Student: The target is a CENP-V/GFA domain-containing protein from Alphaproteobacteria.

Target sequence: MTNTYSGQCACKAVRITAKGDPVAELHCQCTHCQLRSGTGHSSFIVFAGEDAVTTSGEVRSWSVIADSGNEKHHTFCPRCGTPIHVTSPANPGITAISAVLLDKADRFAPTFVAYASRGLPWDTLDPTLTRFDKAAAG

Starting binder sequence: SKFSVAELQVILWTLFDQPDDDYDFEETLEMAREFYEAMSEEDKKVFLPFLEQYEEQYEKKKAS

The predicted pose of the binder on its target:
Amino acid sequence: MTNTYSGQCACKAVRITAKGDPVAELHCQCTHCQLRSGTGHSSFIVFAGEDAVTTSGEVRSWSVIADSGNEKHHTFCPRCGTPIHVTSPANPGITAISAVLLDKADRFAPTFVAYASRGLPWDTLDPTLTRFDKAAAG
Amino acid sequence: SKFSVAELQVILWTLFDQPDDDYDFEETLEMAREFYEAMSEEDKKVFLPFLEQYEEQYEKKKAS
Repeated sequence: MTNTYSGQCACKAVRITAKGDPVAELHCQCTHCQLRSGTGHSSFIVFAGEDAVTTSGEVRSWSVIADSGNEKHHTFCPRCGTPIHVTSPANPGITAISAVLLDKADRFAPTFVAYASRGLPWDTLDPTLTRFDKAAAG
Repeated sequence: SKFSVAELQVILWTLFDQPDDDYDFEETLEMAREFYEAMSEEDKKVFLPFLEQYEEQYEKKKAS
């Protein structure tokens, strides 16, 4: 039996579907994820496979160059601004979907937090999640 | 390991490929090397191209 996921942006112009089991589910507390989400973290459900994720509707992308030199492509709905997913040419076939888009977002089950030293005191995450800090001094 | 090879790749991708936060590329690469050394031989084959990508980027940074 193959799991299927579906969801849409806030204005419903963009729809997304994913097939299979996710390879990762996480929170990220880096500053960039905070700004993009508008709160203290972003939440992602990640799928692998070039055909695993299908997006319909008009989207727009914003690209950044990470410190590694790799590009990250941030795709969003240009009508309502909802973040849709993150991809990178350096990791083809990997798609990180904004977890709150999915119709069954209550099934989201993260296992780790990235950039956990950047967390904000008013945005408390599950303390049992494995934490990956950046910079020893925080 | 507590995480699958695919999860480890996502963890490291998230840590390495963040443009706006202070972080230590070398420290993150050492974490990746430690994950690699602890893997089974089967998992090492899957993970190695991912690790080599960041090893190559680190060498370019040192050369410049």

All the structures and effects on binding here are computational predictions, not measurements.

Would the binder mutation F16I be worth keeping?

Tutor: Not especially: predicted binding barely changes, so the parent sequence stays. F16, in the first helix, only grazes target A66 and S68, and isoleucine still grazes S68. There seems to be little contact here for the ring to give up.

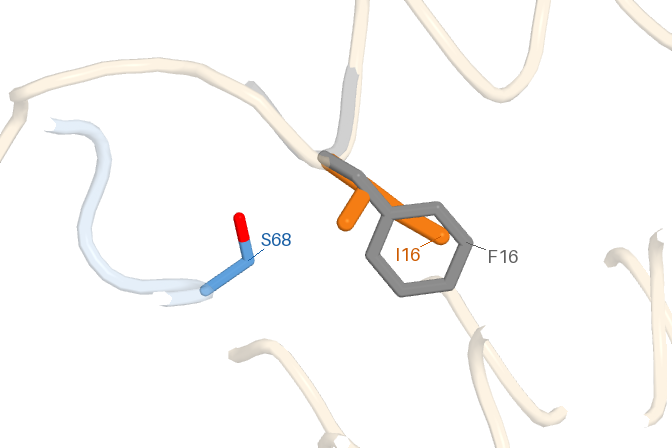
F16I beside target S68, with the old side chain in gray, the new one in orange and the target in blue. Throughout, dashed lines are the polar contacts of just the one model drawn; a bond that most other predictions lack is treated as absent in the text.

Student: In short, what is the expected effect of S4E/D22N?

Tutor: Essentially none, and neither mutation is kept. Both lie in loops. Position 4 loses a faint touch on target V23, while N22 settles against target A136 and forms a backbone hydrogen bond with A137. Added contacts need not make a better design.

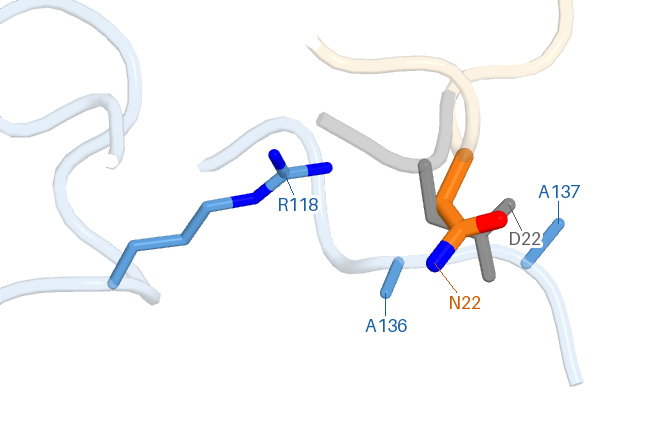
D22N with target R118, A136 and A137.

Student: What is the likely outcome of Q18S?

Tutor: Binding is predicted to improve, and this mutant becomes the parent sequence. Just past the first helix, Q18 lies against target C30 and Y115. Serine keeps only Y115, but binder D20 now reaches C30 and hydrogen-bonds to target T31. The smaller side chain plausibly makes room for its neighbor.

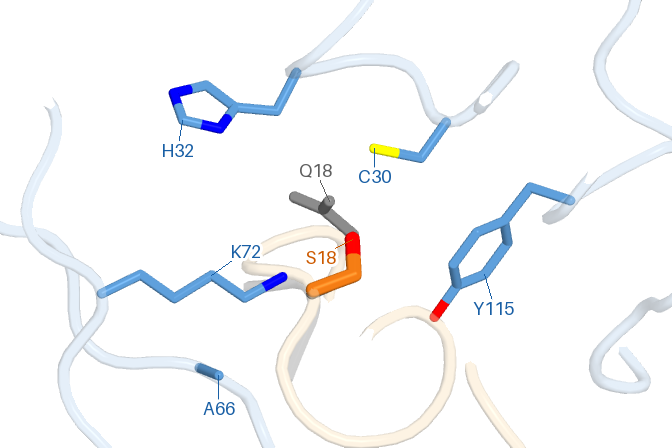
Q18S with target C30, H32, A66, K72 and Y115.

Student: Would S18I/D22V/Y23A/Q57L be worth adopting?

Tutor: No, predicted binding falls sharply, with no reliable placement on the target. In the parent sequence, D22 forms a salt bridge with target R118, Y23 rests on target Y115 and K134, and Q57 hydrogen-bonds to target N70. The replacements cannot offer that charge, ring or amide, and isoleucine may crowd position 18. Any of these could be responsible.

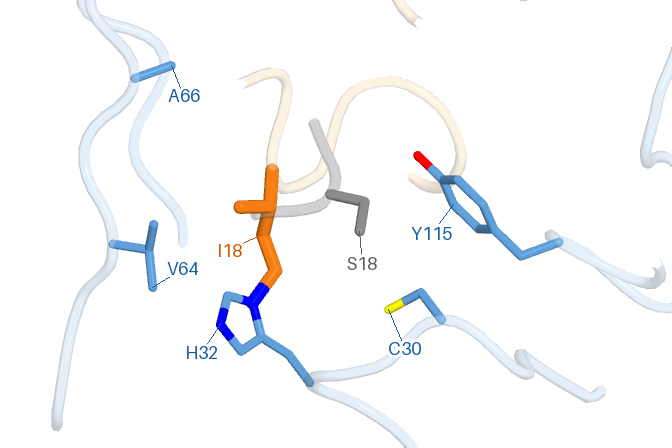
S18I with target C30, H32, V64, A66 and Y115.

Student: What effect should I expect from F3A/E7N/D20E/F25Y?

Tutor: Binding is expected to be much weaker, again without a dependable model of the complex. Alanine removes the ring lying on target F112, T130 and F132, and E7N shortens the hydrogen-bond partner of target T111. D20E keeps its charge, but the extra length may not suit target T31 and R118. F25Y adds a hydroxyl near target S68. Their effects cannot be separated.

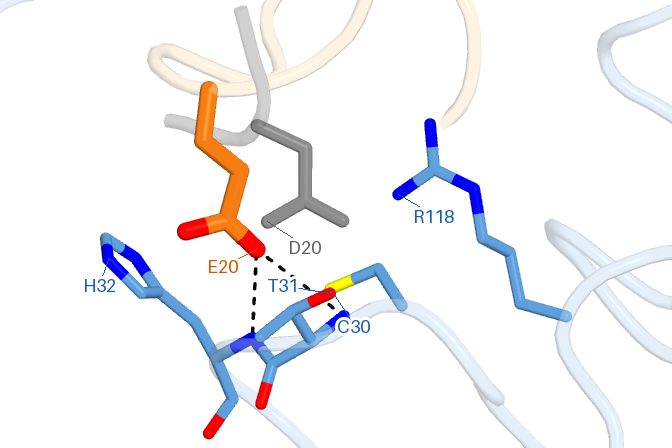
D20E with target C30, T31, H32 and R118.

Student: What is the outlook for K2R/F3Y/F16W/F25M?

Tutor: The prediction is diminished binding, so the parent sequence stands. R2 loses lysine's hydrogen bond to target T130, and Y3 retains F132 but leaves F112 and T130. W16 and M25 both contact target S68. The loosened N-terminus is a reasonable suspect, though no mutation is isolated.

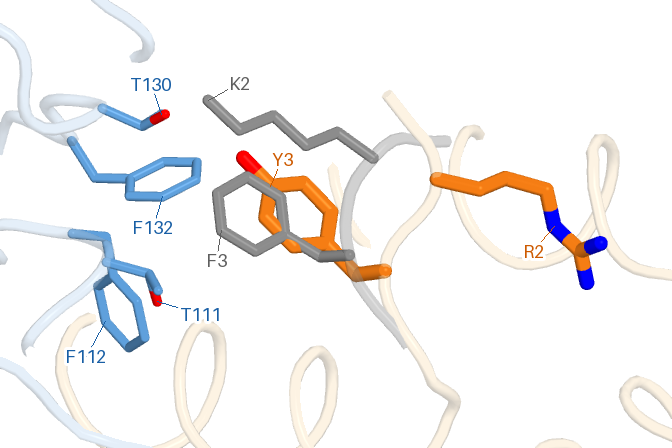
F3Y and K2R with target T111, F112, T130 and F132.

Student: Is F35I/K61I worth keeping?

Tutor: No, modelled binding declines. K61, in the third helix, forms a salt bridge with target D67 and a hydrogen bond to its backbone, and isoleucine's side chain can do neither. In the second helix, position 35 gives up only a glancing contact with target F132, which makes the lysine the likelier loss.

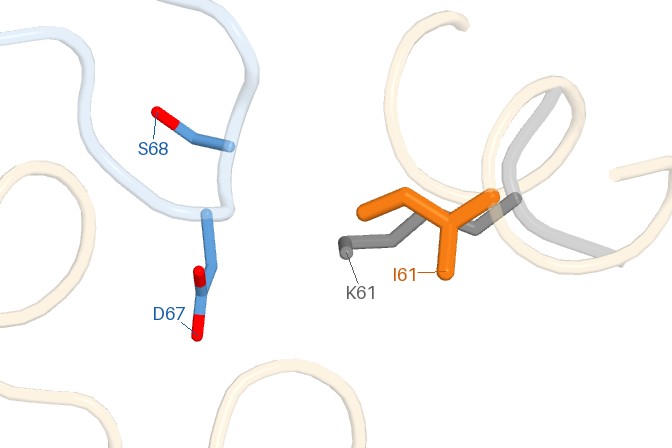
K61I with target D67 and S68.

Student: Briefly, what should K2R/K61Y do?

Tutor: It is expected to diminish binding and is dropped. Arginine again fails to hold target T130, despite keeping the positive charge. Tyrosine only brushes target D67 and has no charge to pair with it. Polar contacts thus disappear at both ends of the binder.

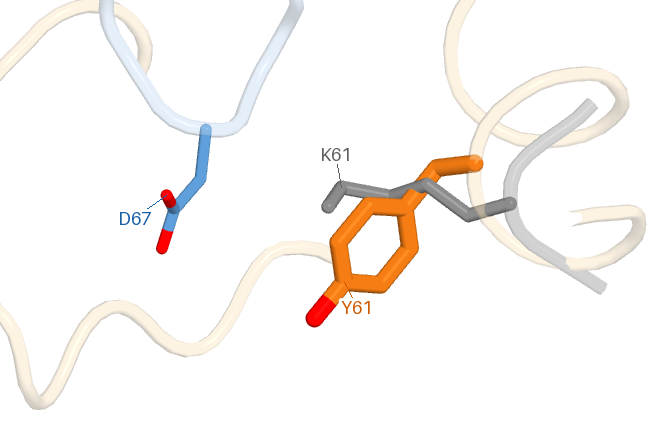
K61Y with target D67.

Student: What outcome is predicted for F25Y/Q53M/Y54V/Q57H?

Tutor: Predicted binding is much weaker, so it is set aside. Y25 gains hydrogen bonds to the target backbone at D67 and S68. In the third helix, however, M53 and H57 lose the glutamines' hydrogen bonds to target N70, and V54 no longer reaches S68. That helix's reduced hold on the target loop may outweigh the gain.

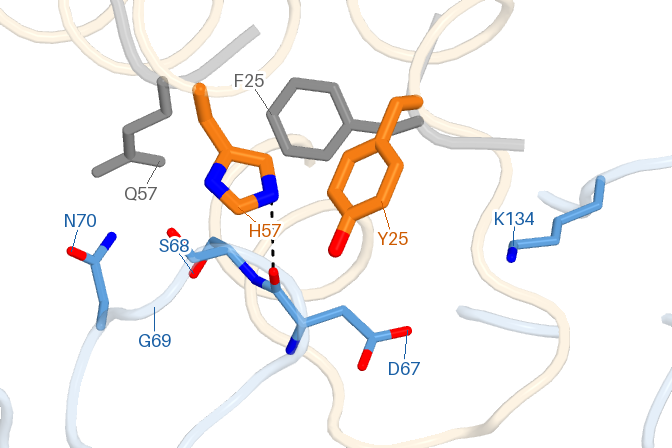
F25Y and Q57H with target D67, S68, G69, N70 and K134.

Student: Would F3I/F35Y be worth carrying forward?

Tutor: No, binding is predicted to drop. Y35 sits more closely against target F132, but I3 touches only F132, leaving F112 and T130, and binder K2 loses its bond to T130. Since tyrosine also lost those contacts, the patch may prefer phenylalanine's flat, wholly nonpolar ring.

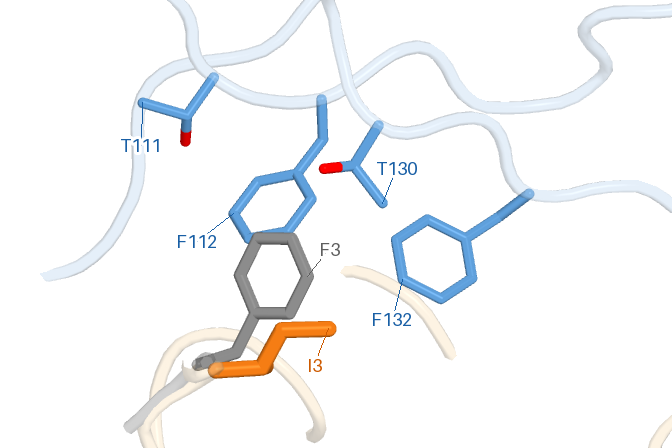
F3I with target T111, F112, T130 and F132.

Student: What is the expected effect of D24N/K61E?

Tutor: It is expected to weaken binding, so neither mutation stays. Loop residue 24 loses its backbone hydrogen bond with target A135. E61 puts a negative charge near target D67, and lysine's salt bridge and hydrogen bond both vanish. Repulsion is possible, but mutants with neutral residues there also fare worse, so losing lysine may be enough.

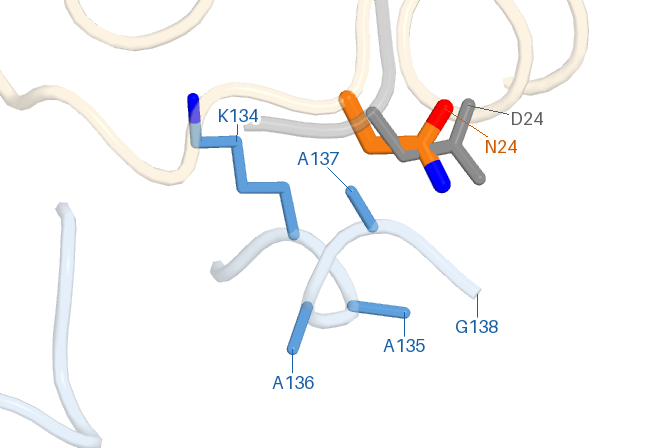
D24N with target K134, A135, A136, A137 and G138.

Student: How is V10I/D21G/M31E/F50M likely to fare?

Tutor: Modelled binding improves, and all these mutations enter the parent sequence. In the first helix, isoleucine's extra carbon extends valine's contact with target A24 and V46 to V23 and I94, apparently filling a hydrophobic patch better. G21 forms a backbone hydrogen bond to target D67. E31, in the second helix, lies against target F132 and forms a salt bridge with K134. M50, like the phenylalanine before it, just skims target N91. No single mutation can take the credit.

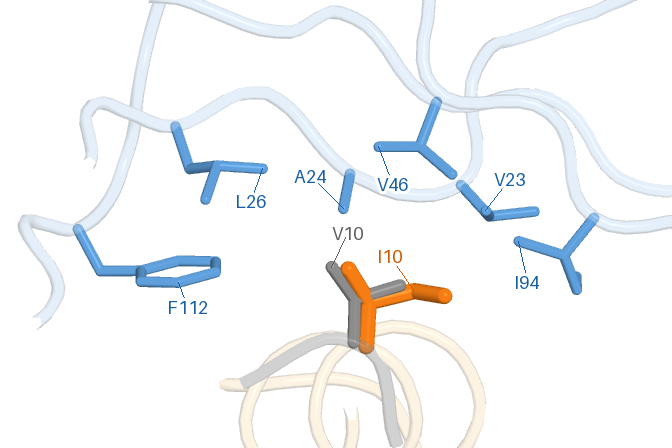
V10I with target V23, A24, L26, V46, I94 and F112.

Student: Is Q53K worth adopting?

Tutor: Not particularly: computed binding is about the same, and Q53 stays. Lysine trades the hydrogen bond to target N70 for one to the backbone of target A90. Either the new bond compensates, or the original matters little by itself.

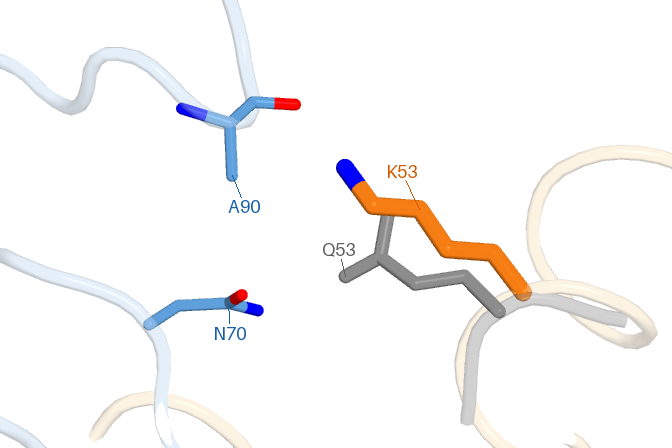
Q53K with target N70 and A90.

Student: In brief, what do you expect from L15Y/G21R/Y23V/Q57T?

Tutor: A large predicted loss of binding, so the parent sequence is unchanged. Y15 spreads along target F132 to A135, and R21 forms a salt bridge with target D67. But V23 on the binder scarcely reaches target Y115, and T57 loses the bond to target N70. Binder I10 and W13 also shed hydrophobic contacts, so the bulkier residues may be shifting the first helix.

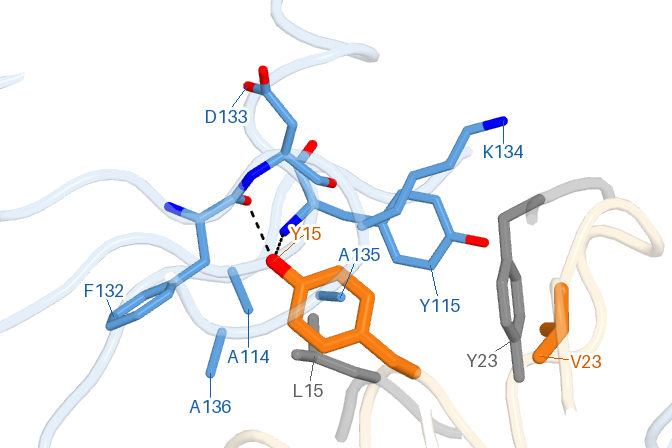
L15Y and Y23V with target A114, Y115, F132, D133, K134, A135 and A136.

Student: What is the expected outcome of F25M/F35W?

Tutor: Binding is predicted to strengthen, making this the new parent sequence. Both are in the second helix. Flexible M25 touches target D67 as well as S68, while W35 remains barely in contact with target F132. Binder F3 regains F132 and W13 hydrogen-bonds to target S88, although T14 loses contacts. These shifts do not clearly explain the gain, and F25M also appeared in an earlier, poorer mutant, so context may matter.

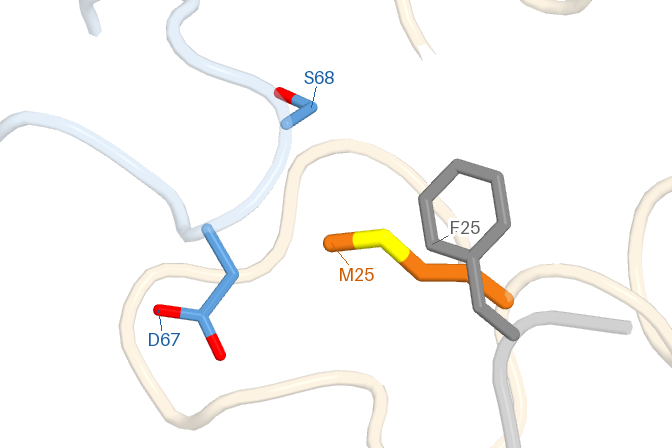
F25M with target D67 and S68.

Student: Would F3L/I10T/D20Q/K61M be worth keeping?

Tutor: No, predicted binding declines steeply. L3 leaves target F112 and T130, and the smaller, polar T10 leaves target V23 and I94. Q20 still hydrogen-bonds to target T31 and R118 but cannot form the salt bridge. M61 loses the bond to target D67's backbone. Several anchors seem to weaken at once.

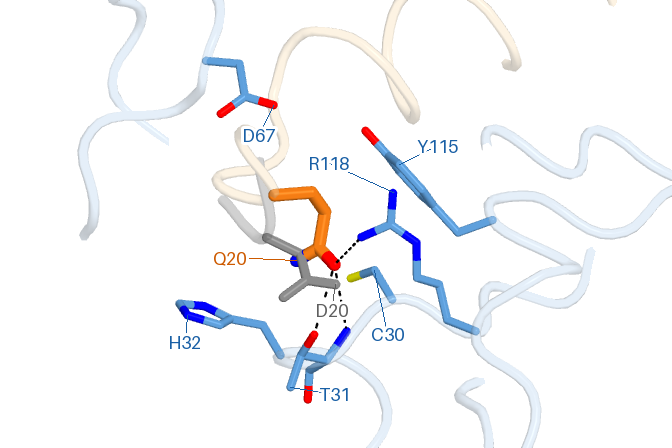
D20Q with target C30, T31, H32, D67, Y115 and R118.

Student: What effect is expected from A6V/E7D/I10L/G21L?

Tutor: Binding is expected to suffer badly, and no trustworthy binding arrangement emerges. In the parent sequence, A6, E7 and I10 line the first helix against target V23, A24 and their neighbors. The mutations enlarge, shorten and reshape those side chains, respectively, while L21 may restrict a loop that glycine leaves flexible. The actual cause is unresolved.

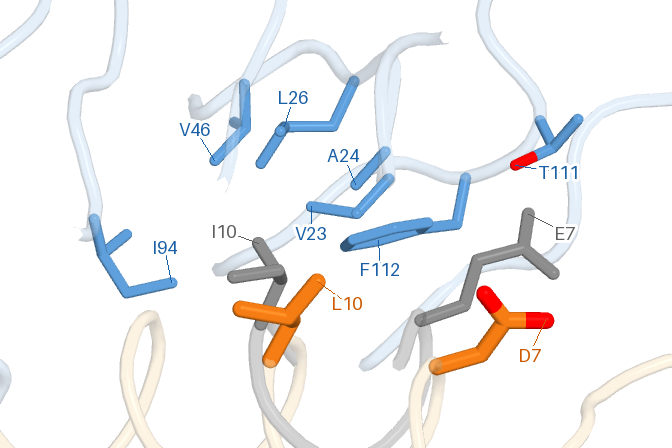
I10L and E7D with target V23, A24, L26, V46, I94, T111 and F112.

Student: What is the likely result of Y23L/Y54R?

Tutor: Computed binding is far weaker, so both are rejected. Y23 now rests on the target's terminal A137 and G138, whereas leucine contacts K134 instead. R54 preserves the hydrogen bond to target N91, but binder I10, W13 and D20 each lose a contact. The ring at 23 may help organize the loop, though arginine could also be at fault.

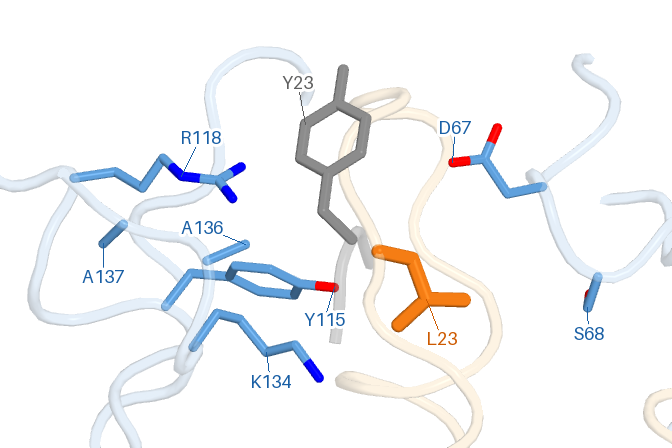
Y23L with target D67, S68, Y115, R118, K134, A136 and A137.

Student: Would K2M/E7A/I11V/D17P be worth adopting?

Tutor: No, modelled binding is much worse, and the binder cannot be placed with confidence. M2 and A7 remove the groups that hydrogen-bond to target T130 and T111, and V11 trims a side chain lying on target F112 and F132. Proline removes D17's carboxylate, which bonds to target S68 and N70, and may distort the end of the helix. Any or all could contribute.

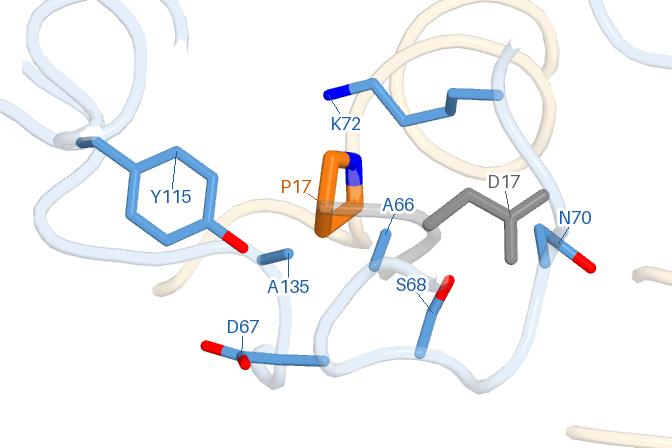
D17P with target A66, D67, S68, N70, K72, Y115 and A135.

Student: Which design is best overall?

Tutor: The one carrying V10I/Q18S/D21G/F25M/M31E/F35W/F50M. Its modelled interface is confident, and it is predicted to bind far better than the starting design.

Final sequence: SKFSVAELQIILWTLFDSPDGDYDMEETLEEAREWYEAMSEEDKKVFLPMLEQYEEQYEKKKAS

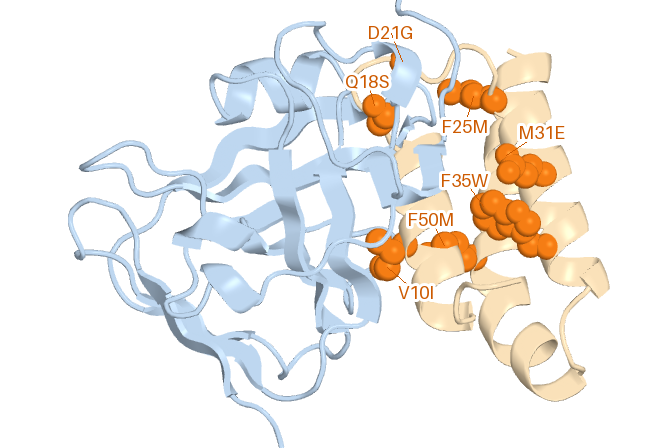
The whole final complex, with the target in pale blue, the binder in pale orange and side chains that differ from the start as orange spheres.

Student: So what does this target want from a binder?

Tutor: The predictions favor a hydrophobic face on the first helix: isoleucine at 10 against target V23, A24, V46 and I94, W13 against target I94 and A96, and F3, I11 and L15 around target F112, Y115 and F132. W13 is never mutated, so its role rests on contacts alone.

Around that face, they favor well-placed polar groups: K2 for target T130, E7 for T111, D17 and Q57 for N70, and K61 for D67. In the loop they favor a small serine at 18, aspartate at 20 for target T31 and R118, and tyrosine at 23. G21, M25, E31 and W35 belong to improved mutants without individual proof, while F16I and Q53K are tolerated.

They argue against replacing F3, Y23 or K61, removing the charge at 20, or altering several anchors together, even when new contacts appear. Most of that evidence comes from combined mutations, so the best-supported single lesson is serine in place of glutamine at 18.